# Substitutions in a Nanobody Directed at the CS1 Fimbrial Major Subunit

The site considered here posed a mixed chemical problem. Its strands presented oily side chains, which reward close, water-excluding contact, beside backbone groups that still sought hydrogen-bonding partners. A binder therefore had to supply hydrophobic surface and strand-like backbone pairing together. The target was the major subunit of the CS1 fimbria, a surface fibre of enterotoxigenic *Escherichia coli*; the binder was a nanobody. All structures were modelled, and each effect was inferred from how a structure prediction model scored the competing interfaces; nothing was measured.

Target sequence: MPTEAFYVQPIGGDNWISTPQKLAYNPYTKKLDKLSKQMEAKSTIGSITGYLTNPAVMASGSDNIALSVKLGGVALSTTSTEVIKADDAKTGKLLELEVIPADAPVNGYAPGSYQGVVSMIFESEAP

Starting nanobody: QVQLQESGGGLVQPGGSLRLSCAASGDLSNLYSMGWYRQAPGHQRELVAVKYSGGSTKYTESVKGRFTISRDNARKMVYLQMNSLKPEDTAVYYCNAILEYRGFTVSLRIHYWGQGTQVTVSS

Numbering runs sequentially along each chain and follows no antibody scheme. In the starting model, the third complementarity-determining loop (CDR3) supplied most of the interface. The backbones of binder residues Thr105, Ser107, Arg109 and His111 paired with target strand 116–120, while Leu108 lay against target Trp16, Leu97, Val118 and Met120. This design was the first baseline.

## 1. Serine in place of Asn30

Flagging serine in place of Asn30: probably far looser than the baseline, which was retained. Asn30 lay in the first binder loop, at the margin of the interface, with only slight contact to target Asp14. With the shorter serine, the model no longer settled on a reliable placement. Losing so marginal a contact does not explain so large a predicted effect.

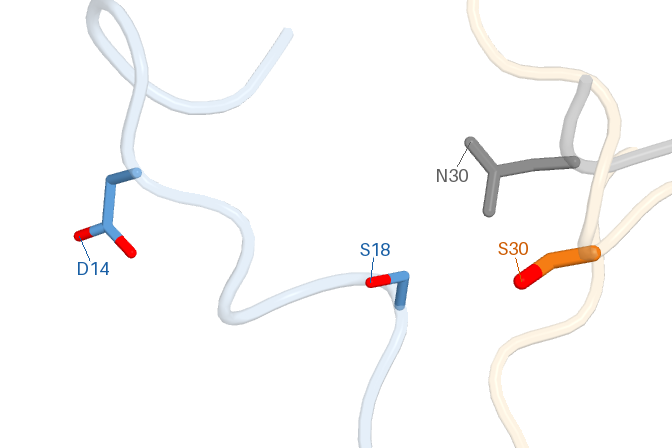
Close-up of serine in place of binder Asn30, with target Asp14 and Ser18 drawn; the old side chain is gray, the new one orange and the target residues blue. These views use one predicted model apiece and draw its polar contacts as dashes; the description keeps to bonds found in a majority of the models.

## 2. Phenylalanine in place of Val106 and Arg109

In terms of binding the target, phenylalanine at both CDR3 positions presumably made the binder far inferior to the baseline, which stood. Val106 had touched target Leu35 and hydrogen-bonded through its backbone to Trp16. Phe106 reached a much wider hydrophobic patch, including Trp16, Leu97, Val99 and Met120. Phe109 lost Arg109's contacts with Val117 and Ser119, and its backbone paired with Met120 and Phe122 instead of Val118 and Met120. The binder shifted, and Tyr101 lost Pro10 and Trp16. The added aromatic bulk was perhaps poorly accommodated, but the two substitutions cannot be separated.

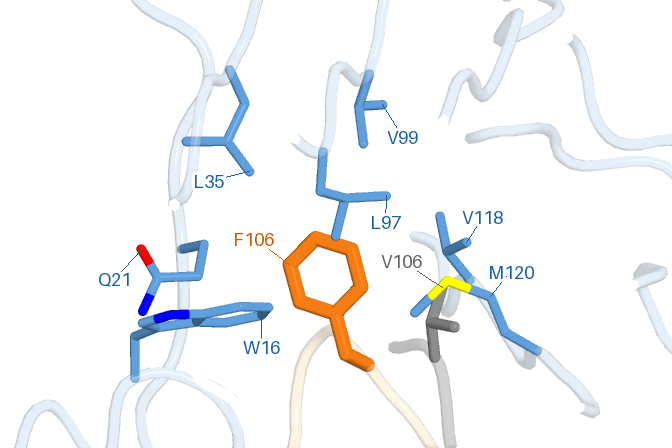
Close-up of phenylalanine in place of binder Val106, the old binder laid onto the new pose, with target Trp16, Gln21, Leu35, Leu97, Val99, Val118 and Met120 drawn.

## 3. Glycine in place of Phe104, isoleucine in place of Leu108

Entry for glycine at 104 and isoleucine at 108, binder against the target: a predicted improvement on the baseline. This variant became the new baseline. Phe104, in CDR3, had made only slight contact with target Gln21 and Gln115, and Gly104 did little more. Ile108 kept all of Leu108's hydrophobic neighbours: Trp16, Leu97, Val118 and Met120. Nearby, Thr105 gained a backbone pairing with Gln21 and a side-chain hydrogen bond to the backbone of Leu23, while Tyr101 lost its backbone bond to Trp16. Removing the bulky Phe104 may have eased the loop's approach, though the gain belongs to the pair.

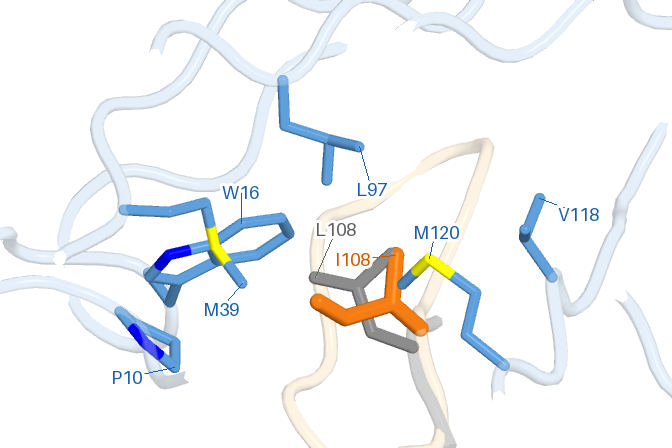
Close-up of isoleucine in place of binder Leu108, with target Pro10, Trp16, Met39, Leu97, Val118 and Met120 drawn.

## 4. Arginine in place of Gly104, proline in place of Val106

Flagging arginine at 104 with proline at 106: probably looser than the baseline, which was kept. Arg104 only skimmed target Pro20, Gln21, Leu23 and Leu35. Pro106 made firmer contact than Val106 had, against Met58, Leu67, Val99 and residues 116–118. Between them, however, Thr105 lost its side-chain bond to Leu23, its packing there and its backbone pairing with Gly116. Proline's rigidity may have disturbed this stretch, but the charged, bulky arginine could equally have contributed.

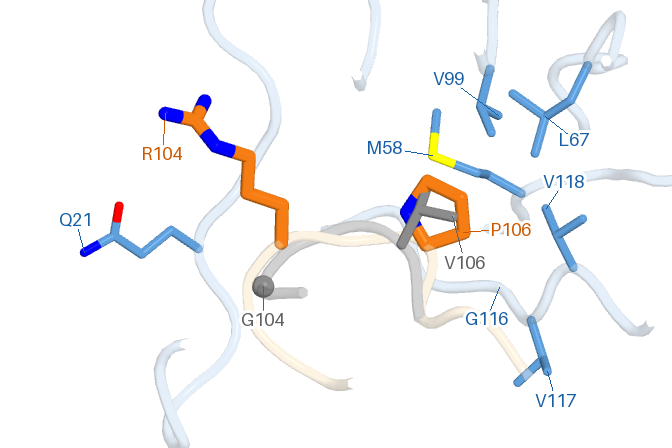
Close-up of proline in place of binder Val106 and arginine in place of Gly104, with target Gln21, Met58, Leu67, Val99, Gly116, Val117 and Val118 drawn.

## 5. Alanine in place of Gly103, tyrosine in place of Arg109

In terms of binding the target, alanine at 103 and tyrosine at 109 presumably made the binder far inferior to the baseline, which remained in place. Gly103 had paired backbone to backbone with target Gln21; Ala103 lost that pairing and made only loose contacts. Tyr109 preserved Arg109's packing on Val117 and Ser119 and its backbone bonds to Val118 and Met120. Elsewhere, Thr105 lost its side-chain bond and packing at Leu23, and Ile108 lost Leu97. The visible damage lay mostly near residue 103, yet the loss of arginine's charge may also have mattered.

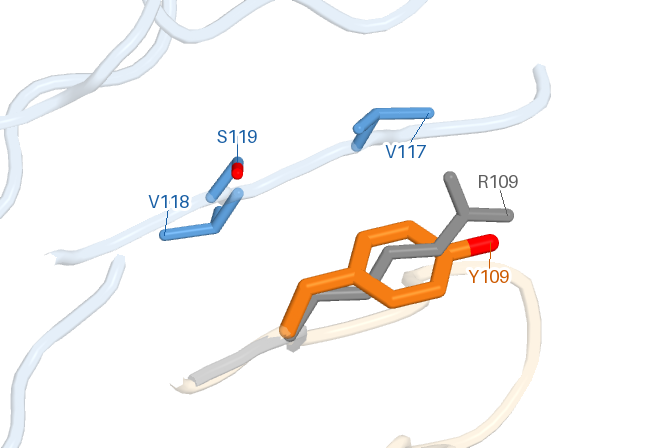
Close-up of tyrosine in place of binder Arg109, with target Val117, Val118 and Ser119 drawn.

## 6. Isoleucine in place of Val106

Entry for isoleucine at 106, binder against the target: no predicted change of note from the baseline, which was not replaced. Val106 had sat loosely among target Leu23, Leu35, Met58, Leu67 and Val99. The larger Ile106 pressed more firmly against all five. In exchange, neighbouring Thr105 lost both its packing on Leu23 and its side-chain bond to that residue's backbone. Added hydrophobic contact was probably offset by this local loss.

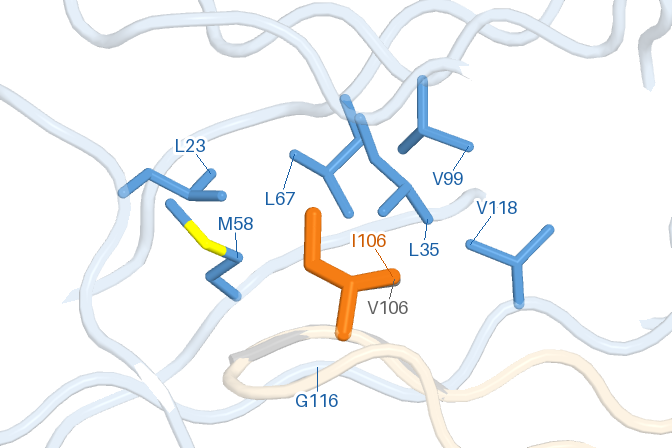
Close-up of isoleucine in place of binder Val106, with target Leu23, Leu35, Met58, Leu67, Val99, Gly116 and Val118 drawn.

## 7. Phenylalanine in place of Ile110

Flagging phenylalanine in place of Ile110: probably almost indistinguishable from the baseline, which was retained. Ile110, late in CDR3, had made light contact with a largely hydrophobic group of target residues. The larger aromatic ring of Phe110 packed more closely on Pro10, Met39, Met120 and Phe122, but Ile108 gave up its contact with Met120. The gain at one position was probably cancelled by the loss at the other.

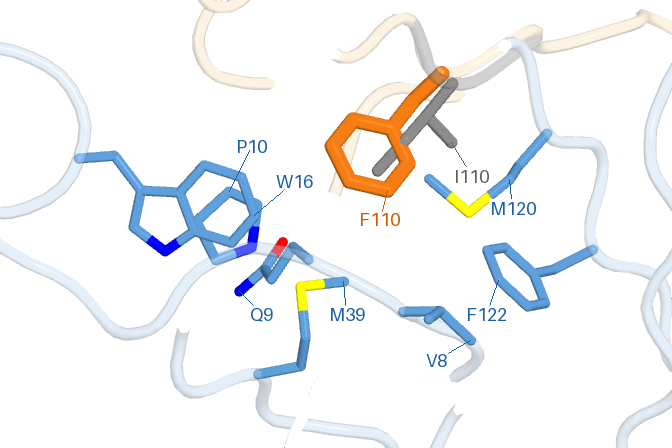
Close-up of phenylalanine in place of binder Ile110, with target Val8, Gln9, Pro10, Trp16, Met39, Met120 and Phe122 drawn.

## 8. Serine in place of Arg102

In terms of binding the target, serine in place of Arg102 presumably left the binder roughly on par with the baseline, which stayed unchanged. Arg102, near the start of CDR3, had only brushed target Trp16 and Ile17. Ser102 kept a faint contact with Trp16 alone. The long, charged side chain had apparently contributed little here, so a small polar one could replace it at little predicted cost.

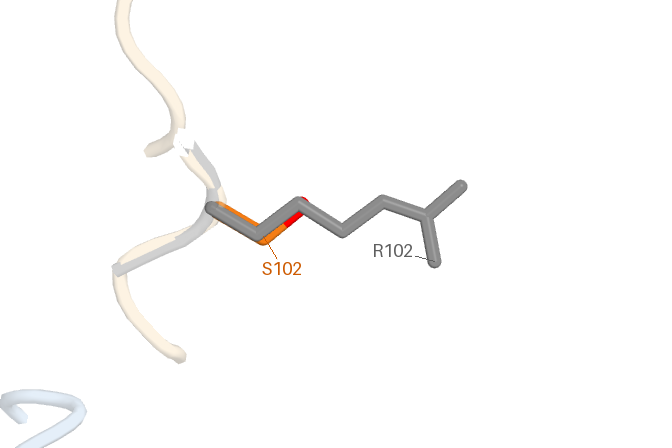
Close-up of serine in place of binder Arg102; no target residue is close enough to be drawn.

## 9. Glycine in place of Arg102, serine in place of Thr105

Entry for glycine at 102 and serine at 105, binder against the target: about the same as the baseline by prediction, so nothing was carried forward. Gly102 made only light contacts around target Trp16 and Thr19–Gln21. Ser105 kept the backbone pairings with Gln21 and Gly116 but lost Thr105's side-chain bond and packing at Leu23. Val106 gained contact with Leu23 and Met58, while Ile108 lost Met120. These small exchanges probably balanced, although opposing effects of the two substitutions could be hidden in the sum.

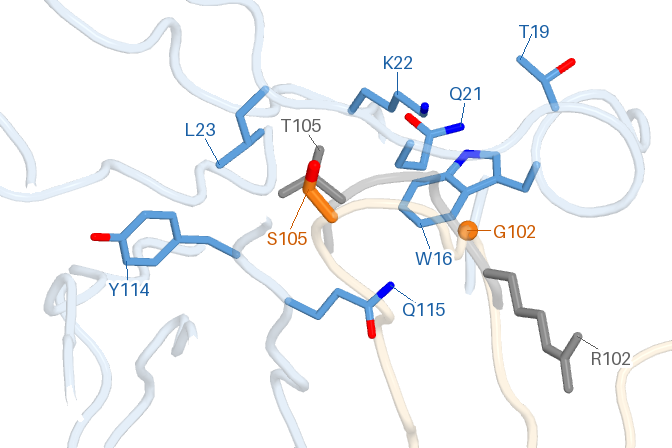
Close-up of serine in place of binder Thr105 and glycine in place of Arg102, with target Trp16, Thr19, Gln21, Lys22, Leu23, Tyr114 and Gln115 drawn.

## 10. Proline in place of Ser107, valine in place of Ile108

Flagging proline at 107 with valine at 108: probably far looser than the baseline, which was kept. Ser107 had paired through its backbone with target Gly116 and Val118, and Ile108 had packed on Trp16, Leu97, Val118 and Met120. The variant yielded no dependable placement, so its contacts cannot be compared. Proline lacks the backbone N–H available to serine and could have weakened the strand pairing; the smaller valine may have added to the loss.

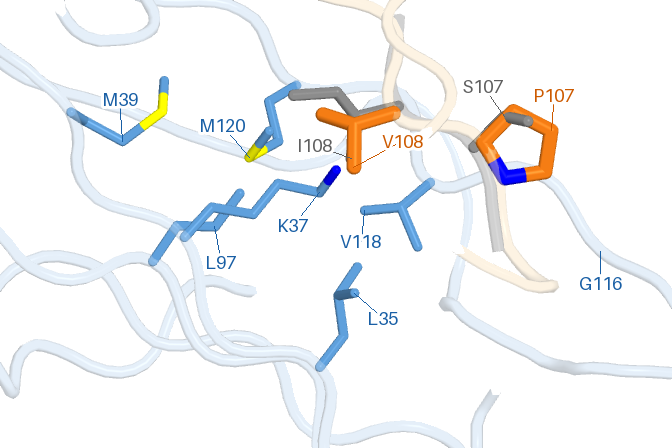
Close-up of valine in place of binder Ile108 and proline in place of Ser107, with target Leu35, Lys37, Met39, Leu97, Gly116, Val118 and Met120 drawn.

## 11. Tyrosine in place of Thr105 and Arg109

In terms of binding the target, tyrosine at both positions presumably made the binder far inferior to the baseline, which stood. Tyr105 exchanged Thr105's contacts at Leu23 for packing on target Pro20 and Gln21, with a backbone pairing to Val118. Tyr109 paired with Met120 and Phe122 and packed on Ile121. The binder shifted: Tyr101 left Pro10 and Trp16, although Arg45 gained a salt bridge with Glu125. Large aromatic side chains may have fitted poorly here, but the shares of the two substitutions remain unknown.

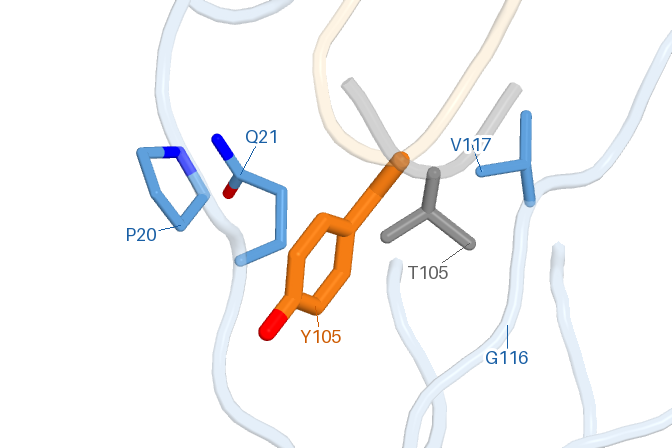
Close-up of tyrosine in place of binder Thr105, the old binder laid onto the new pose, with target Pro20, Gln21, Gly116 and Val117 drawn.

## 12. Isoleucine in place of Thr105

Entry for isoleucine at 105, binder against the target: a predicted improvement on the baseline. The substitution was carried forward. Thr105 had combined packing on target Leu23 with a side-chain bond to its backbone. Ile105 gave up that bond and packed on both Gln21 and Leu23, while its backbone paired with Val118. The binder shifted, so that Ser107 paired with Met120 rather than Gly116, and Tyr101 exchanged Trp16 for packing and a hydrogen bond with Gln9. A fully hydrophobic side chain probably suited the neighbourhood of Leu23 better than threonine's partly polar one.

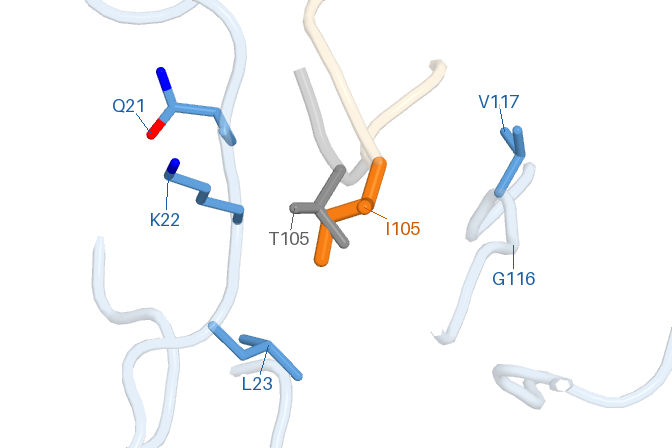
Close-up of isoleucine in place of binder Thr105, the old binder laid onto the new pose, with target Gln21, Lys22, Leu23, Gly116 and Val117 drawn.

## 13. Tryptophan in place of Tyr101, aspartate in place of Gly103

Flagging tryptophan at 101 with aspartate at 103: probably looser than the baseline, which was retained. Tyr101 had hydrogen-bonded to target Gln9 and packed on Gln9, Pro10 and Ile17. Trp101 packed on Pro10 and Trp16, and its side chain bonded to the backbone of Asp14. Asp103 formed a salt bridge with Lys37, where Gly103 had made only faint contacts. The binder adopted a different placement. The new charge pairing apparently did not compensate for the rearrangement, and neither substitution can be blamed alone.

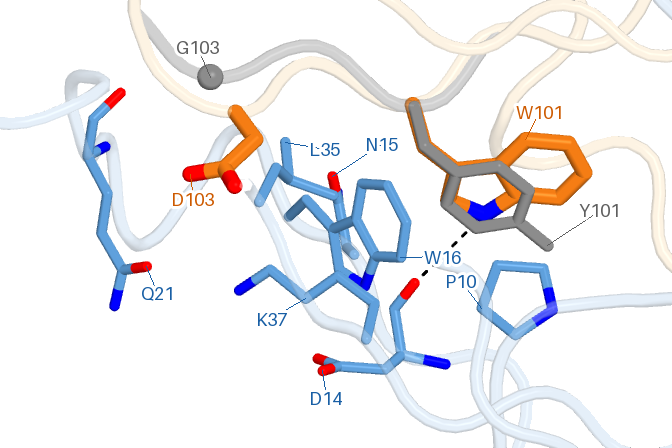
Close-up of tryptophan in place of binder Tyr101 and aspartate in place of Gly103, the old binder laid onto the new pose, with target Pro10, Asp14, Asn15, Trp16, Gln21, Leu35 and Lys37 drawn.

## 14. Methionine in place of Ile110

In terms of binding the target, methionine in place of Ile110 presumably made the binder far inferior to the baseline, which remained in place. In the current pose, Ile110 packed on target Phe6, Val8 and Phe122. Met110 kept Val8 and Phe122 but exchanged Phe6 for Met120. The binder shifted, costing Gln3 its side-chain bond to the backbone of Glu4 and Tyr101 its bond to Gln9, while Ile105 and Ser107 gained backbone pairings with Gly116. Methionine's more flexible side chain may have suited the site less well, though these mixed changes hardly account for the size of the predicted loss.

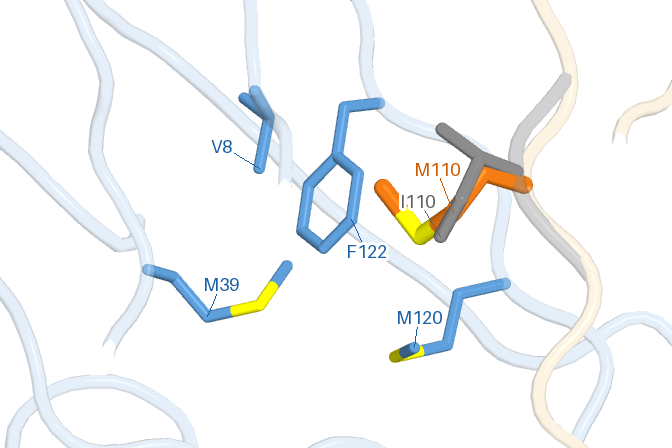
Close-up of methionine in place of binder Ile110, the old binder laid onto the new pose, with target Val8, Met39, Met120 and Phe122 drawn.

## 15. Arginine in place of Ser107, glycine in place of Tyr112

Entry for arginine at 107 and glycine at 112, binder against the target: a large predicted regression from the baseline, which was not replaced. Ser107 had packed on target Ser119 and paired through its backbone with Val118 and Met120. Tyr112, at the end of CDR3, had packed on Phe6 and bonded through its side chain to that residue's backbone. No trustworthy placement emerged for the variant. Glycine could not reproduce tyrosine's side-chain contacts, which may explain part of the loss; the effect of the bulky, charged Arg107 was not isolated.

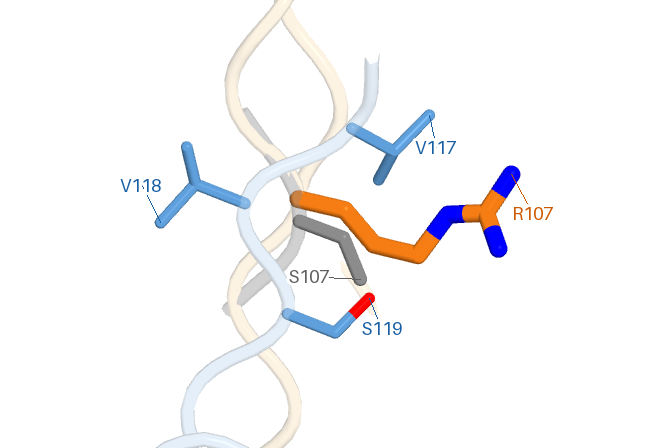
Close-up of arginine in place of binder Ser107, with target Val117, Val118 and Ser119 drawn.

## 16. Glycine in place of Ile105

Flagging glycine in place of Ile105: probably looser than the baseline, which was kept. Gly105 retained the backbone pairing with target Val118 but lost Ile105's packing on Gln21 and Leu23. Gly104 gained a backbone pairing with Ile17, and Gln1 moved from Ala5 to Tyr7. Because the pairing at residue 105 survived, the predicted loss probably reflected the missing hydrophobic side chain.

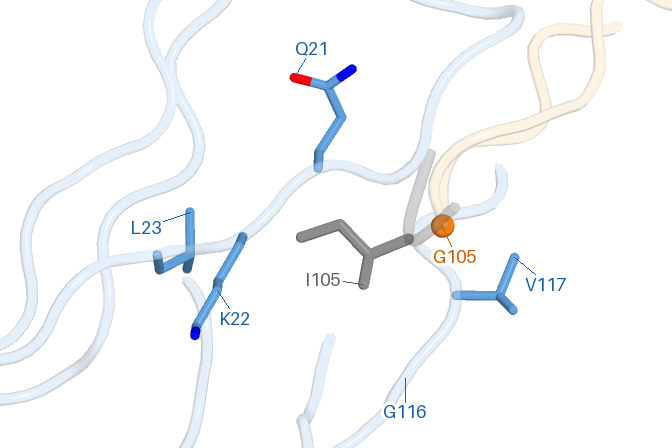
Close-up of glycine in place of binder Ile105, with target Gln21, Lys22, Leu23, Gly116 and Val117 drawn.

## 17. Serine in place of Gly103 and Gly104

In terms of binding the target, serine at both positions presumably made the binder superior to the baseline, and the variant took its place. The two glycines had made only faint contacts around target Ile17 and Gln21. Ser103 packed on Ile17 and hydrogen-bonded to Gln21, while the side chain of Ser104 bonded to the backbone of Gln21. Val106 gained contact with Met120, and Ile110 lost Phe122. Small hydroxyl-bearing side chains probably suited the polar groups of Gln21, although the contribution of each serine is unresolved.

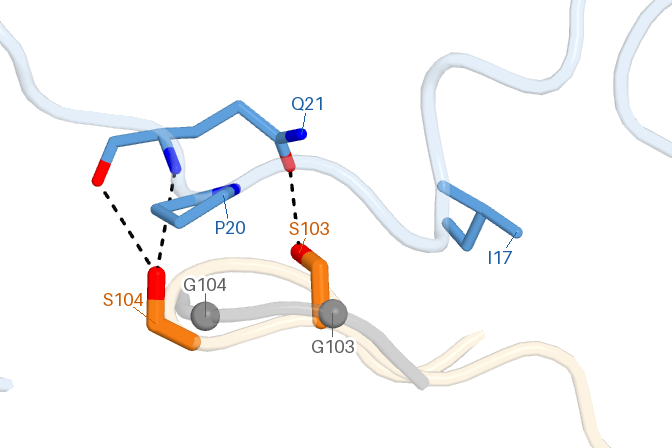
Close-up of serine in place of binder Gly104 and Gly103, with target Ile17, Pro20 and Gln21 drawn.

## 18. Arginine in place of Ser104, alanine in place of Val106

Entry for arginine at 104 and alanine at 106, binder against the target: a large predicted regression from the baseline, which stood. Ser104 had bonded through its side chain to the backbone of target Gln21, and Val106 had packed on Met120. The variant gave no reliable placement. Arginine replaced a small polar group with a long charged one, and alanine offered less hydrophobic surface; either change, or both, may have contributed.

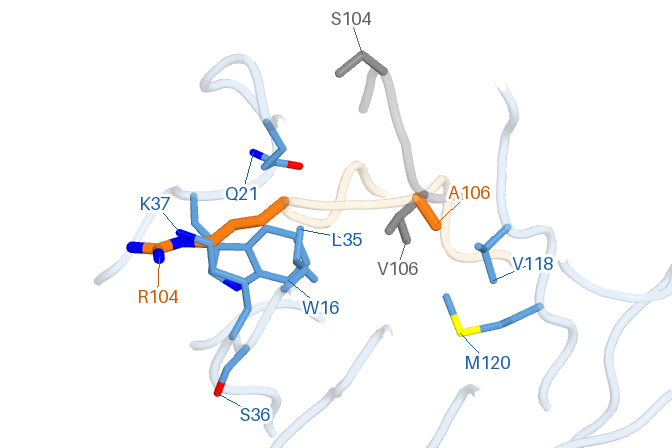
Close-up of alanine in place of binder Val106 and arginine in place of Ser104, the variant laid onto the earlier design's pose, with target Trp16, Gln21, Leu35, Ser36, Lys37, Val118 and Met120 drawn.

## The resulting design

The best design overall was the variant with serine at 103 and 104, which also carried Ile105 and Ile108. It was predicted to be far superior to the starting nanobody, with a confidently modelled interface.

Final nanobody: QVQLQESGGGLVQPGGSLRLSCAASGDLSNLYSMGWYRQAPGHQRELVAVKYSGGSTKYTESVKGRFTISRDNARKMVYLQMNSLKPEDTAVYYCNAILEYRSSIVSIRIHYWGQGTQVTVSS

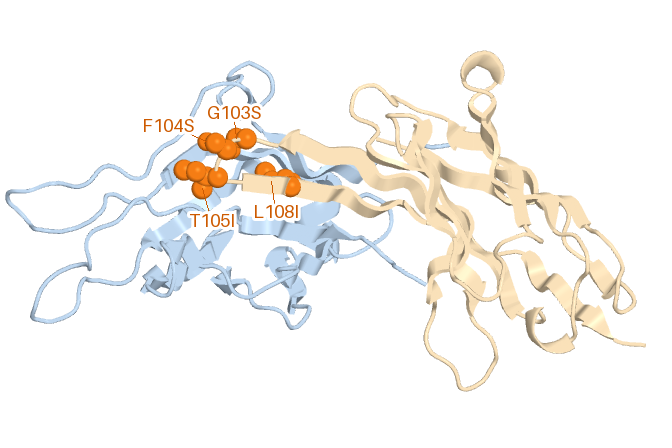
The whole final complex, with the target pale blue, the binder pale orange and the side chains that differ from the start shown as orange spheres.

## What this target wants from a binder

The predictions favor a CDR3 that pairs with the target strand around Val118–Phe122 while placing compact hydrophobic side chains against its surroundings. Position 105 gave the clearest lesson: isoleucine improved on threonine, and removing its side chain was costly. Isoleucine also served at 108 and 110. At 110, methionine was unfavorable in the later pose, whereas phenylalanine had been neutral in the earlier one. Position 106 accepted valine or isoleucine; phenylalanine, proline and alanine appeared only in weaker paired variants.

Small polar side chains are favored at 103 and 104, near target Gln21, although the two serines were tested only together. Arginine at 104 accompanied a loss in both variants that contained it. Position 107 appears to need a free backbone and a small side chain, since proline and arginine each coincided with large losses. Arg109 is best kept: all three variants with an aromatic residue there fared far worse, though always with a second change. Tyrosine is similarly the safer choice at 101, near Gln9, and at 112, near Phe6.

Arg102 seemed dispensable in the earlier pose. Asn30 should be retained, although its modelled contacts do not explain why. Above all, the predictions advise against judging a substitution by added contact alone: bulky or charged side chains often gained neighbours while the interface as a whole was expected to weaken.